The face of the target considered here posed a mixed chemical problem. Strands carrying small residues (alanine, serine and glycine) offered shallow ground for packing, yet histidines and asparagines lay among them and needed polar partners. At the edges, a loop tyrosine exposed an aromatic ring, while basic and acidic side chains left charges to be matched. A binder therefore had to combine greasy contact with well-placed polarity. The target was 6-carboxy-5,6,7,8-tetrahydropterin synthase from a Terriglobia bacterium, and the binder was a helical miniprotein of 87 residues. All structures and binding outcomes described below were computed, not measured, and would need to be confirmed by experiment.

Target sequence: MFRVTRQYRFAASHRLHAAGLSEEQNRVLYGKCNNPYGHGHNYVVDVSACGPTDERTGRVLDIRLLDQLVARQVLGPFEHRNLNAEVECFESVVPTSENLAAEICRRLKKNWSTAFPGEWPKLEKIRIAETTRNIFEIRTDEIE

Starting binder sequence: MEELAKEIYELEEKAEEILKKEGYSIDGYEKLKKEASEFVDKMIDEFKSLDEEDRESAVIILETFLFQFMREPGQEEFVEKLMKKVR

In the starting design, most modelled contacts came from the binder's third helix. Ile60 and Ile61 lay against the target's strands, Ser57 hydrogen-bonded to the backbone of Gly40, and Glu53 and Asp54 paired with Lys32. The first helix added Ala5, Lys6 and Tyr9 against the target's Tyr37. This design was the first parent.

The first mutation was p.Ile61Phe, at a third-helix position where isoleucine packed against the target's Gly38 and His39. The design scored far below the parent, which was retained. The model gave no dependable placement for the variant, so the cause stayed open; the extra bulk of phenylalanine may have been hard to accommodate.

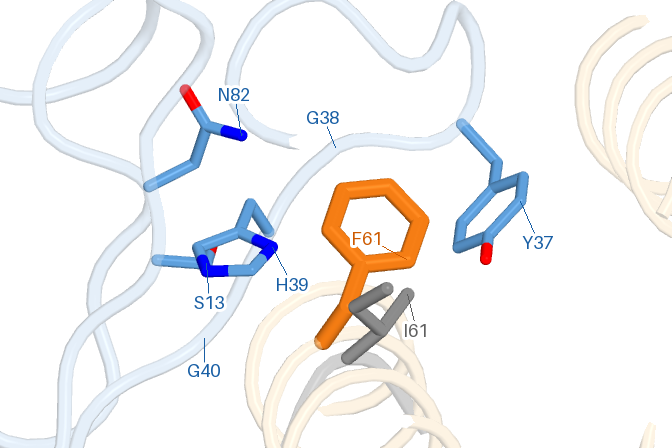
p.Ile61Phe near target residues Ser13, Tyr37, Gly38, His39, Gly40 and Asn82, with the old side chain in gray, the new one in orange and the target's residues in blue. These views use one predicted model apiece and draw its polar contacts as dashes; the text counts only contacts that most of the models share.

The next design combined p.Met1Leu, p.Glu2Leu and p.Glu53His. In the parent, Met1 and Glu2 made only marginal contact with the target's Asn35–Gly38 loop, whereas Glu53 formed a salt bridge with Lys32. The triple mutant was predicted to impair binding, and the parent stood. No reliable pose was available; loss of the negative charge facing Lys32 may have contributed, though the three changes could not be separated.

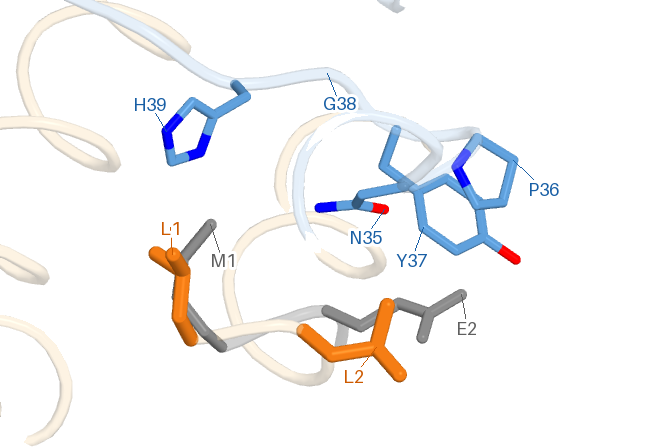
p.Met1Leu and p.Glu2Leu near target residues Asn35, Pro36, Tyr37, Gly38 and His39.

Two charged positions were then altered together, by p.Lys6Arg and p.Glu53Lys. Lys6 had packed on the target's Tyr37, and Glu53 had paired with Lys32. This design came out far behind in the prediction and was not carried forward. Its placement was again uncertain, but a lysine at position 53 would probably have repelled the target's Lys32.

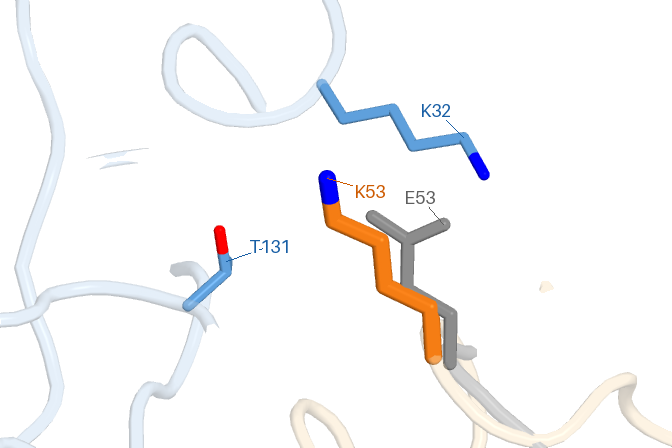
p.Glu53Lys laid onto the earlier design's pose, near target residues Lys32 and Thr131.

p.Asp54Ala and p.Ile60Leu followed, also on the third helix. Asp54 had formed a salt bridge with Lys32, while Ile60 had packed across Ala11, Ala12, Gly40, His41 and Asn42. By the model, the pair was much less likely to bind, so the parent was unchanged. No trustworthy interface emerged; alanine could not have replaced the lost charge, but the share due to leucine was unknown.

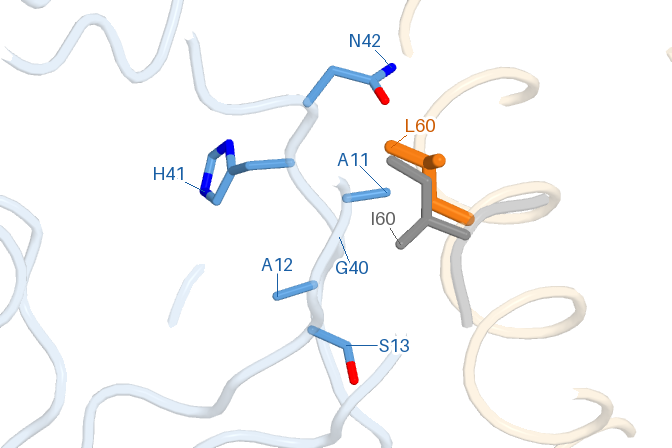
p.Ile60Leu near target residues Ala11, Ala12, Ser13, Gly40, His41 and Asn42.

Position 61 was revisited with p.Ile61Thr, which replaced the isoleucine resting on Gly38 and His39 with a smaller, more polar residue. The design scored below the parent and was set aside. The model could not place it with confidence, though a weaker hydrophobic contact is a plausible reason.

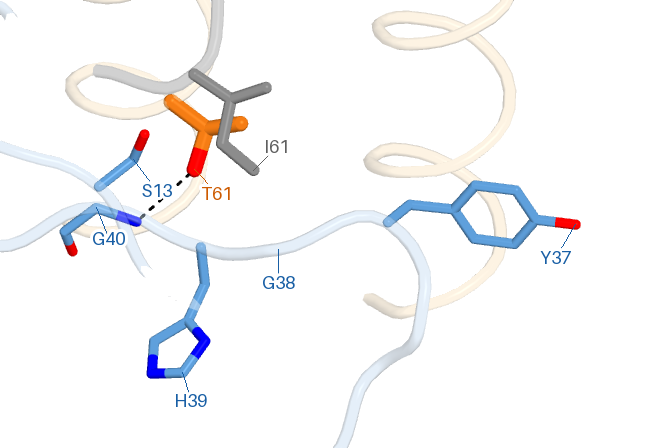
p.Ile61Thr near target residues Ser13, Tyr37, Gly38, His39 and Gly40.

On the first helix, p.Glu2Tyr exchanged an acid that only grazed Asn35, Pro36 and Tyr37 for an aromatic residue. Predicted binding was essentially unchanged, and the parent was kept. Tyr2 now packed on Pro36 and Tyr37, but the binder's Gln68 no longer packed on Glu86; the gain and the loss may have offset each other.

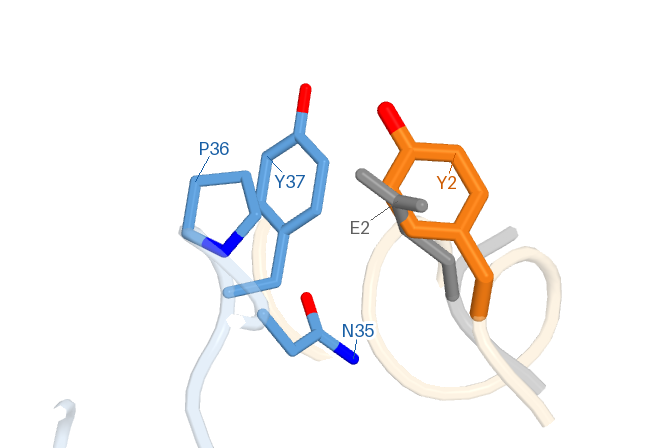
p.Glu2Tyr near target residues Asn35, Pro36 and Tyr37.

p.Thr64Val was made near the end of the third helix, where threonine packed on His80, Arg81 and Asn82. The single mutation was predicted to improve binding, and the design became the new parent. Val64 kept those contacts and added Ala12, although Gln68 lost its packing on Glu86. A fully nonpolar side chain probably suited the ground beside the alanine better.

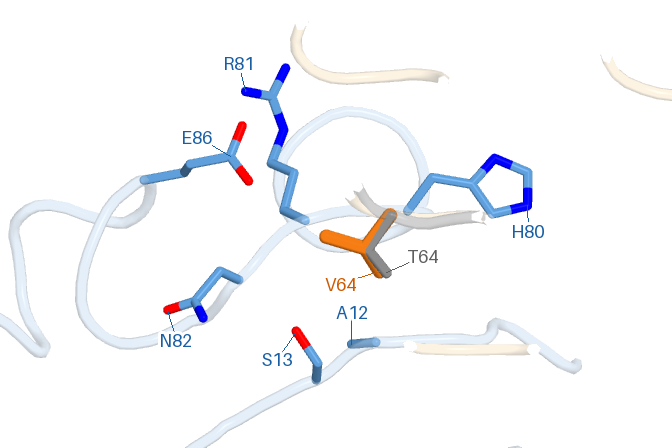
p.Thr64Val near target residues Ala12, Ser13, His80, Arg81, Asn82 and Glu86.

With Val64 in place, p.Ile61Phe was tried again, the isoleucine still packing on Gly38 and His39. The design came out behind in the prediction, and the parent stayed. This time the pose was clear: Phe61 reached Ser13 and Tyr37 as well, and new hydrogen bonds formed from Tyr9 to the backbone of Pro36 and Tyr37, and between the backbones of Ser57 and Gly40. Against this, Lys6 lost Tyr37, Glu56 lost its hydrogen bond to Asn42, and Ile60 lost Ala11. These losses may have outweighed the broader aromatic contact.

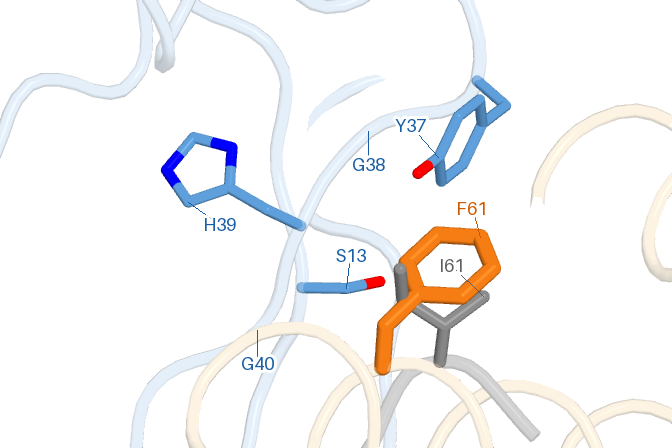
p.Ile61Phe, in the background carrying Val64, near target residues Ser13, Tyr37, Gly38, His39 and Gly40.

A triple mutant then joined p.Met1Gln, p.Ile61Tyr and p.Phe67Leu. Met1 had touched Asn35 and Gly38 only lightly, Ile61 had packed on Gly38 and His39, and Phe67 had packed on His80. The design scored far below the parent and was dropped. Without a dependable pose, no one change could be blamed, although leucine did remove an aromatic ring that had lain against the target's histidine.

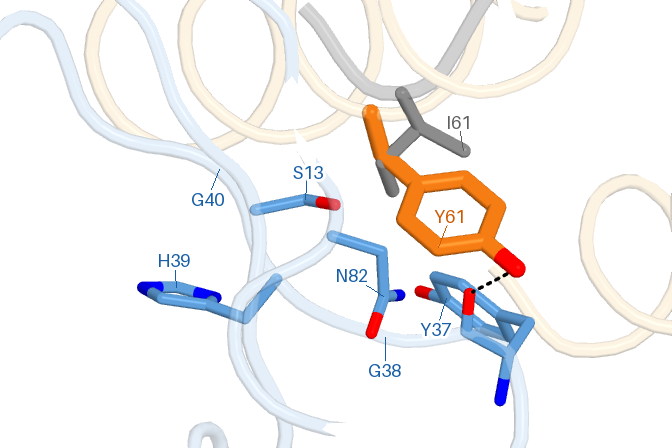
p.Ile61Tyr near target residues Ser13, Tyr37, Gly38, His39, Gly40 and Asn82.

p.Ile60Val and p.Phe67His were introduced together. Ile60 had packed on Ala11, Ala12, Gly40, His41 and Asn42, and Phe67 on His80. The double mutant was more likely to bind, by the model, and became the parent. Val60 kept all its contacts except Asn42, while His67 still packed on His80 and now hydrogen-bonded to it. Glu56 and Ser57 gained polar contacts with Asn42 and His39, respectively, but Arg71 lost its salt bridge with Glu86. The added polarity at position 67 may have helped, but the two mutations were never tested apart.

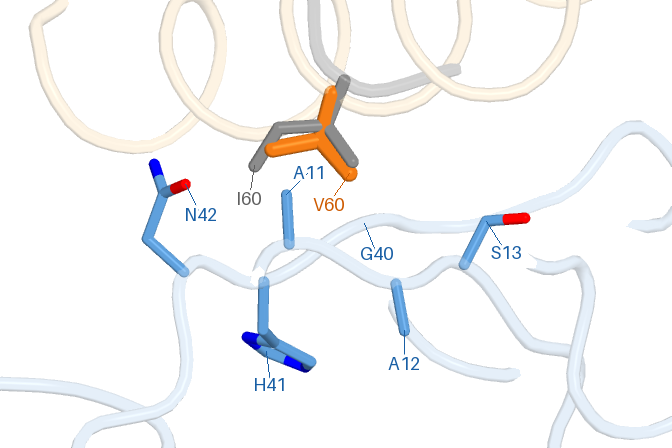
p.Ile60Val near target residues Ala11, Ala12, Ser13, Gly40, His41 and Asn42.

Next came p.Lys6Ile, at the first-helix position where lysine packed on Tyr37. It was predicted to impair binding and was not adopted. Ile6 made no lasting contact with the target, perhaps because its side chain is shorter. Arg71 regained its salt bridge with Glu86, but Glu56 lost contacts with Asn42.

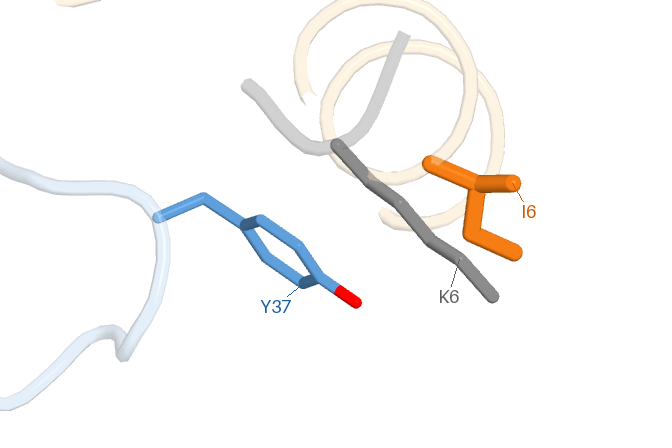
p.Lys6Ile near target residue Tyr37.

p.Gly28Ala, p.Ile61Phe and p.Gln68Met were then combined. Gly28 did not touch the target, Ile61 packed on Gly38 and His39, and Gln68 barely met Glu86. The design came out far behind, leaving the parent in place. Phe61 again spread over Ser13, Tyr37, Gly38 and His39, whereas Ala28 stayed clear of the target and Met68 gained little. Glu56 lost its contacts with Asn42, but the contacts alone do not account for so large a drop.

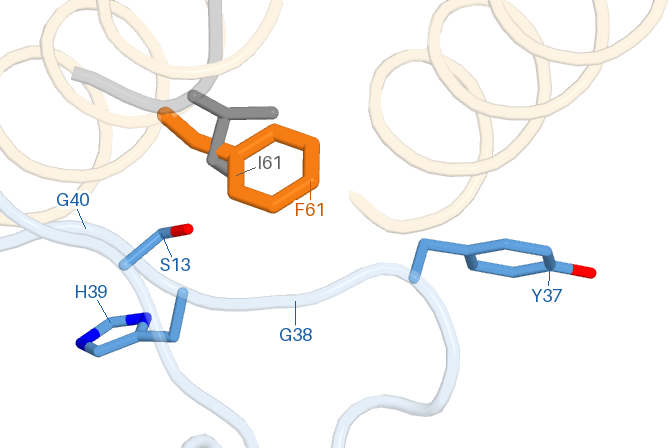
p.Ile61Phe, made alongside p.Gly28Ala and p.Gln68Met, near target residues Ser13, Tyr37, Gly38, His39 and Gly40.

The following design carried p.Glu2Ser and p.Ser57Tyr. Glu2 had packed on Asn35, while Ser57 had hydrogen-bonded to His39 and to the backbone of Gly40. The pair scored far below the parent, which was kept. Tyr57 packed on His39 and His41 and retained only a backbone-to-backbone hydrogen bond with Gly40, while Ser2 made slight contact. Ala5 also lost Tyr37. The bulk of tyrosine probably disturbed a close contact, although p.Glu2Ser may have contributed.

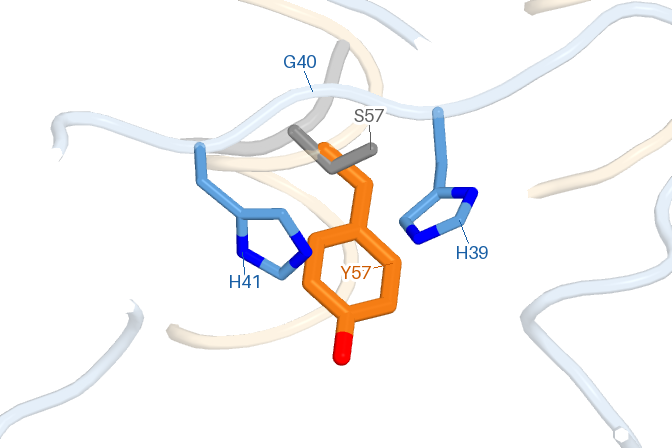
p.Ser57Tyr near target residues His39, Gly40 and His41.

p.Ala5Met enlarged a small first-helix residue that packed on Tyr37. The design was less likely to bind, by the model, and was discarded. Met5 still packed on Tyr37, but Lys6 no longer did; the larger side chain may have crowded out its neighbour.

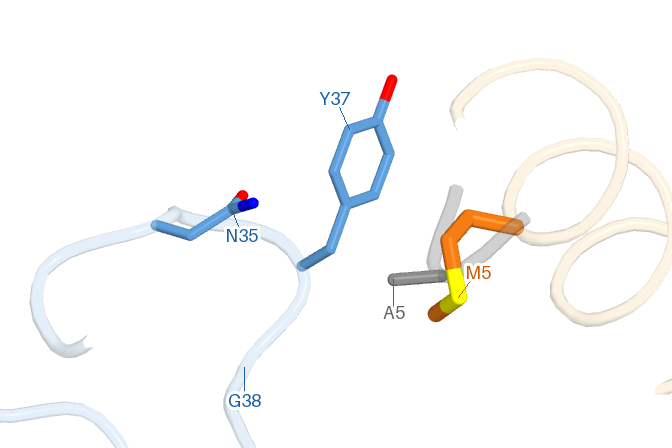
p.Ala5Met near target residues Asn35, Tyr37 and Gly38.

Three third-helix mutations were then made at once: p.Ala58Met, p.Ile61Phe and p.Phe69Thr. Ala58 and Phe69 had not touched the target, and Ile61 had packed on Gly38 and His39. The design came out ahead in the prediction and became the parent. Met58 now packed on His39, and Phe61 on Ser13, Tyr37, Gly38 and His39; Thr69 remained out of contact. Glu56 lost Asn42, yet Val64 gained Ala11 and Glu2 gained Tyr37. Wider nonpolar contact is a likely reason, but the credit belongs to the set.

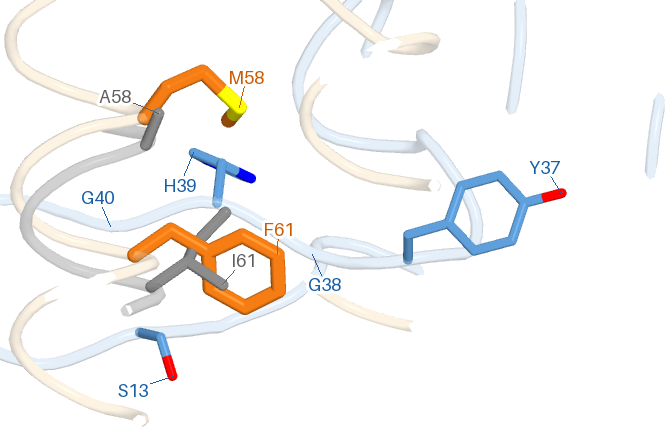
p.Ala58Met and p.Ile61Phe near target residues Ser13, Tyr37, Gly38, His39 and Gly40.

p.Glu53Lys was next paired with p.Phe61Trp. By now Glu53 only brushed the target's Arg133, while Phe61 packed on Ser13, Tyr37, Gly38 and His39. The design was predicted to impair binding severely, and the parent was retained. Its pose was not reliable; a lysine close to the target's basic residues was probably unfavourable, and the larger tryptophan may also have fitted poorly.

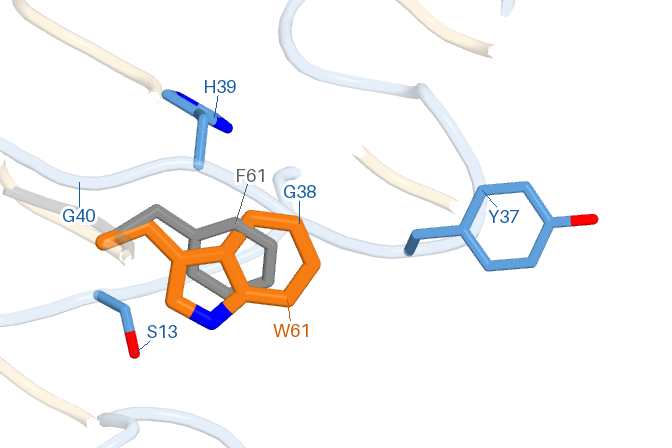
p.Phe61Trp near target residues Ser13, Tyr37, Gly38, His39 and Gly40.

Finally, p.Gln68Met was tested alone, replacing a glutamine that hydrogen-bonded to Glu86. It scored level with the parent and was not carried forward. Met68 packed on Arg81 and Glu86, so new packing may have compensated for the lost hydrogen bond.

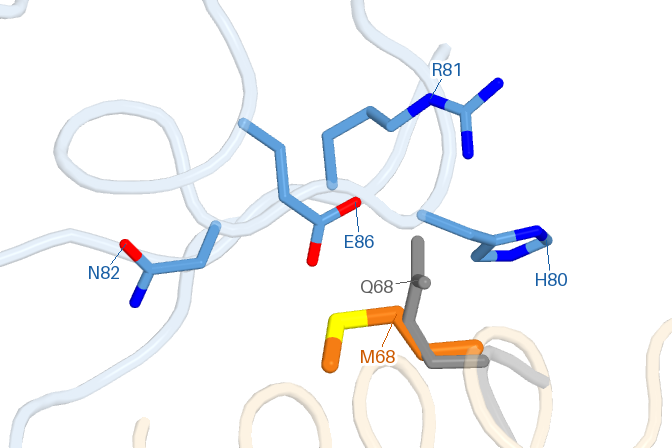
p.Gln68Met near target residues His80, Arg81, Asn82 and Glu86.

The best design was therefore the parent carrying p.Ala58Met, p.Ile60Val, p.Ile61Phe, p.Thr64Val, p.Phe67His and p.Phe69Thr, and its predicted binding was far better than that of the starting design.

Final binder sequence: MEELAKEIYELEEKAEEILKKEGYSIDGYEKLKKEASEFVDKMIDEFKSLDEEDRESMVVFLEVFLHQTMREPGQEEFVEKLMKKVR

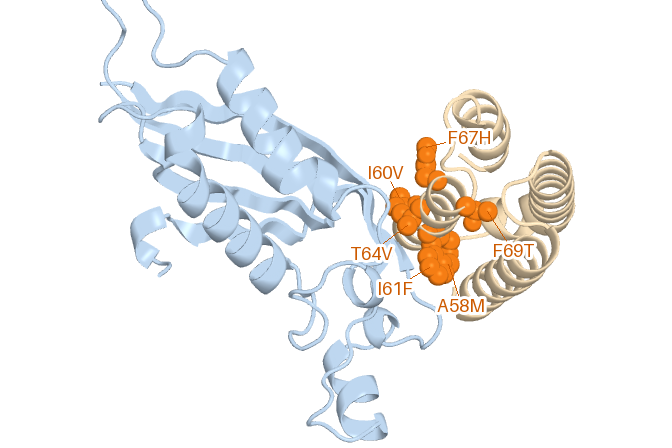
The whole final complex, with the target in pale blue, the binder in pale orange and the side chains that differ from the start as orange spheres.

Taken together, the predictions favored a binder that met this target mainly through its third helix. Position 64 called for a compact nonpolar residue, and valine there was the clearest single gain. Valine at 60 and histidine at 67 were favored as a pair, against the small strand residues and His80. Phenylalanine at 61 was conditional: it fell behind when made alone and came out ahead only alongside Met58 and Thr69, while threonine, and tyrosine or tryptophan in combinations, also fell behind. Ser57 was best left small and polar beside Gly40. Acids at 53 and 54 suited the basic edge near Lys32, and every design that replaced either one fell behind, though always with other changes present. On the first helix, Ala5 and Lys6 were worth keeping, since each design seen to lose the Lys6 contact with Tyr37 lost ground. Positions 2 and 68 were more tolerant, as single changes there made little difference. The predictions advised against added positive charge near Lys32 and Arg133, and against bulk at positions 5 and 57.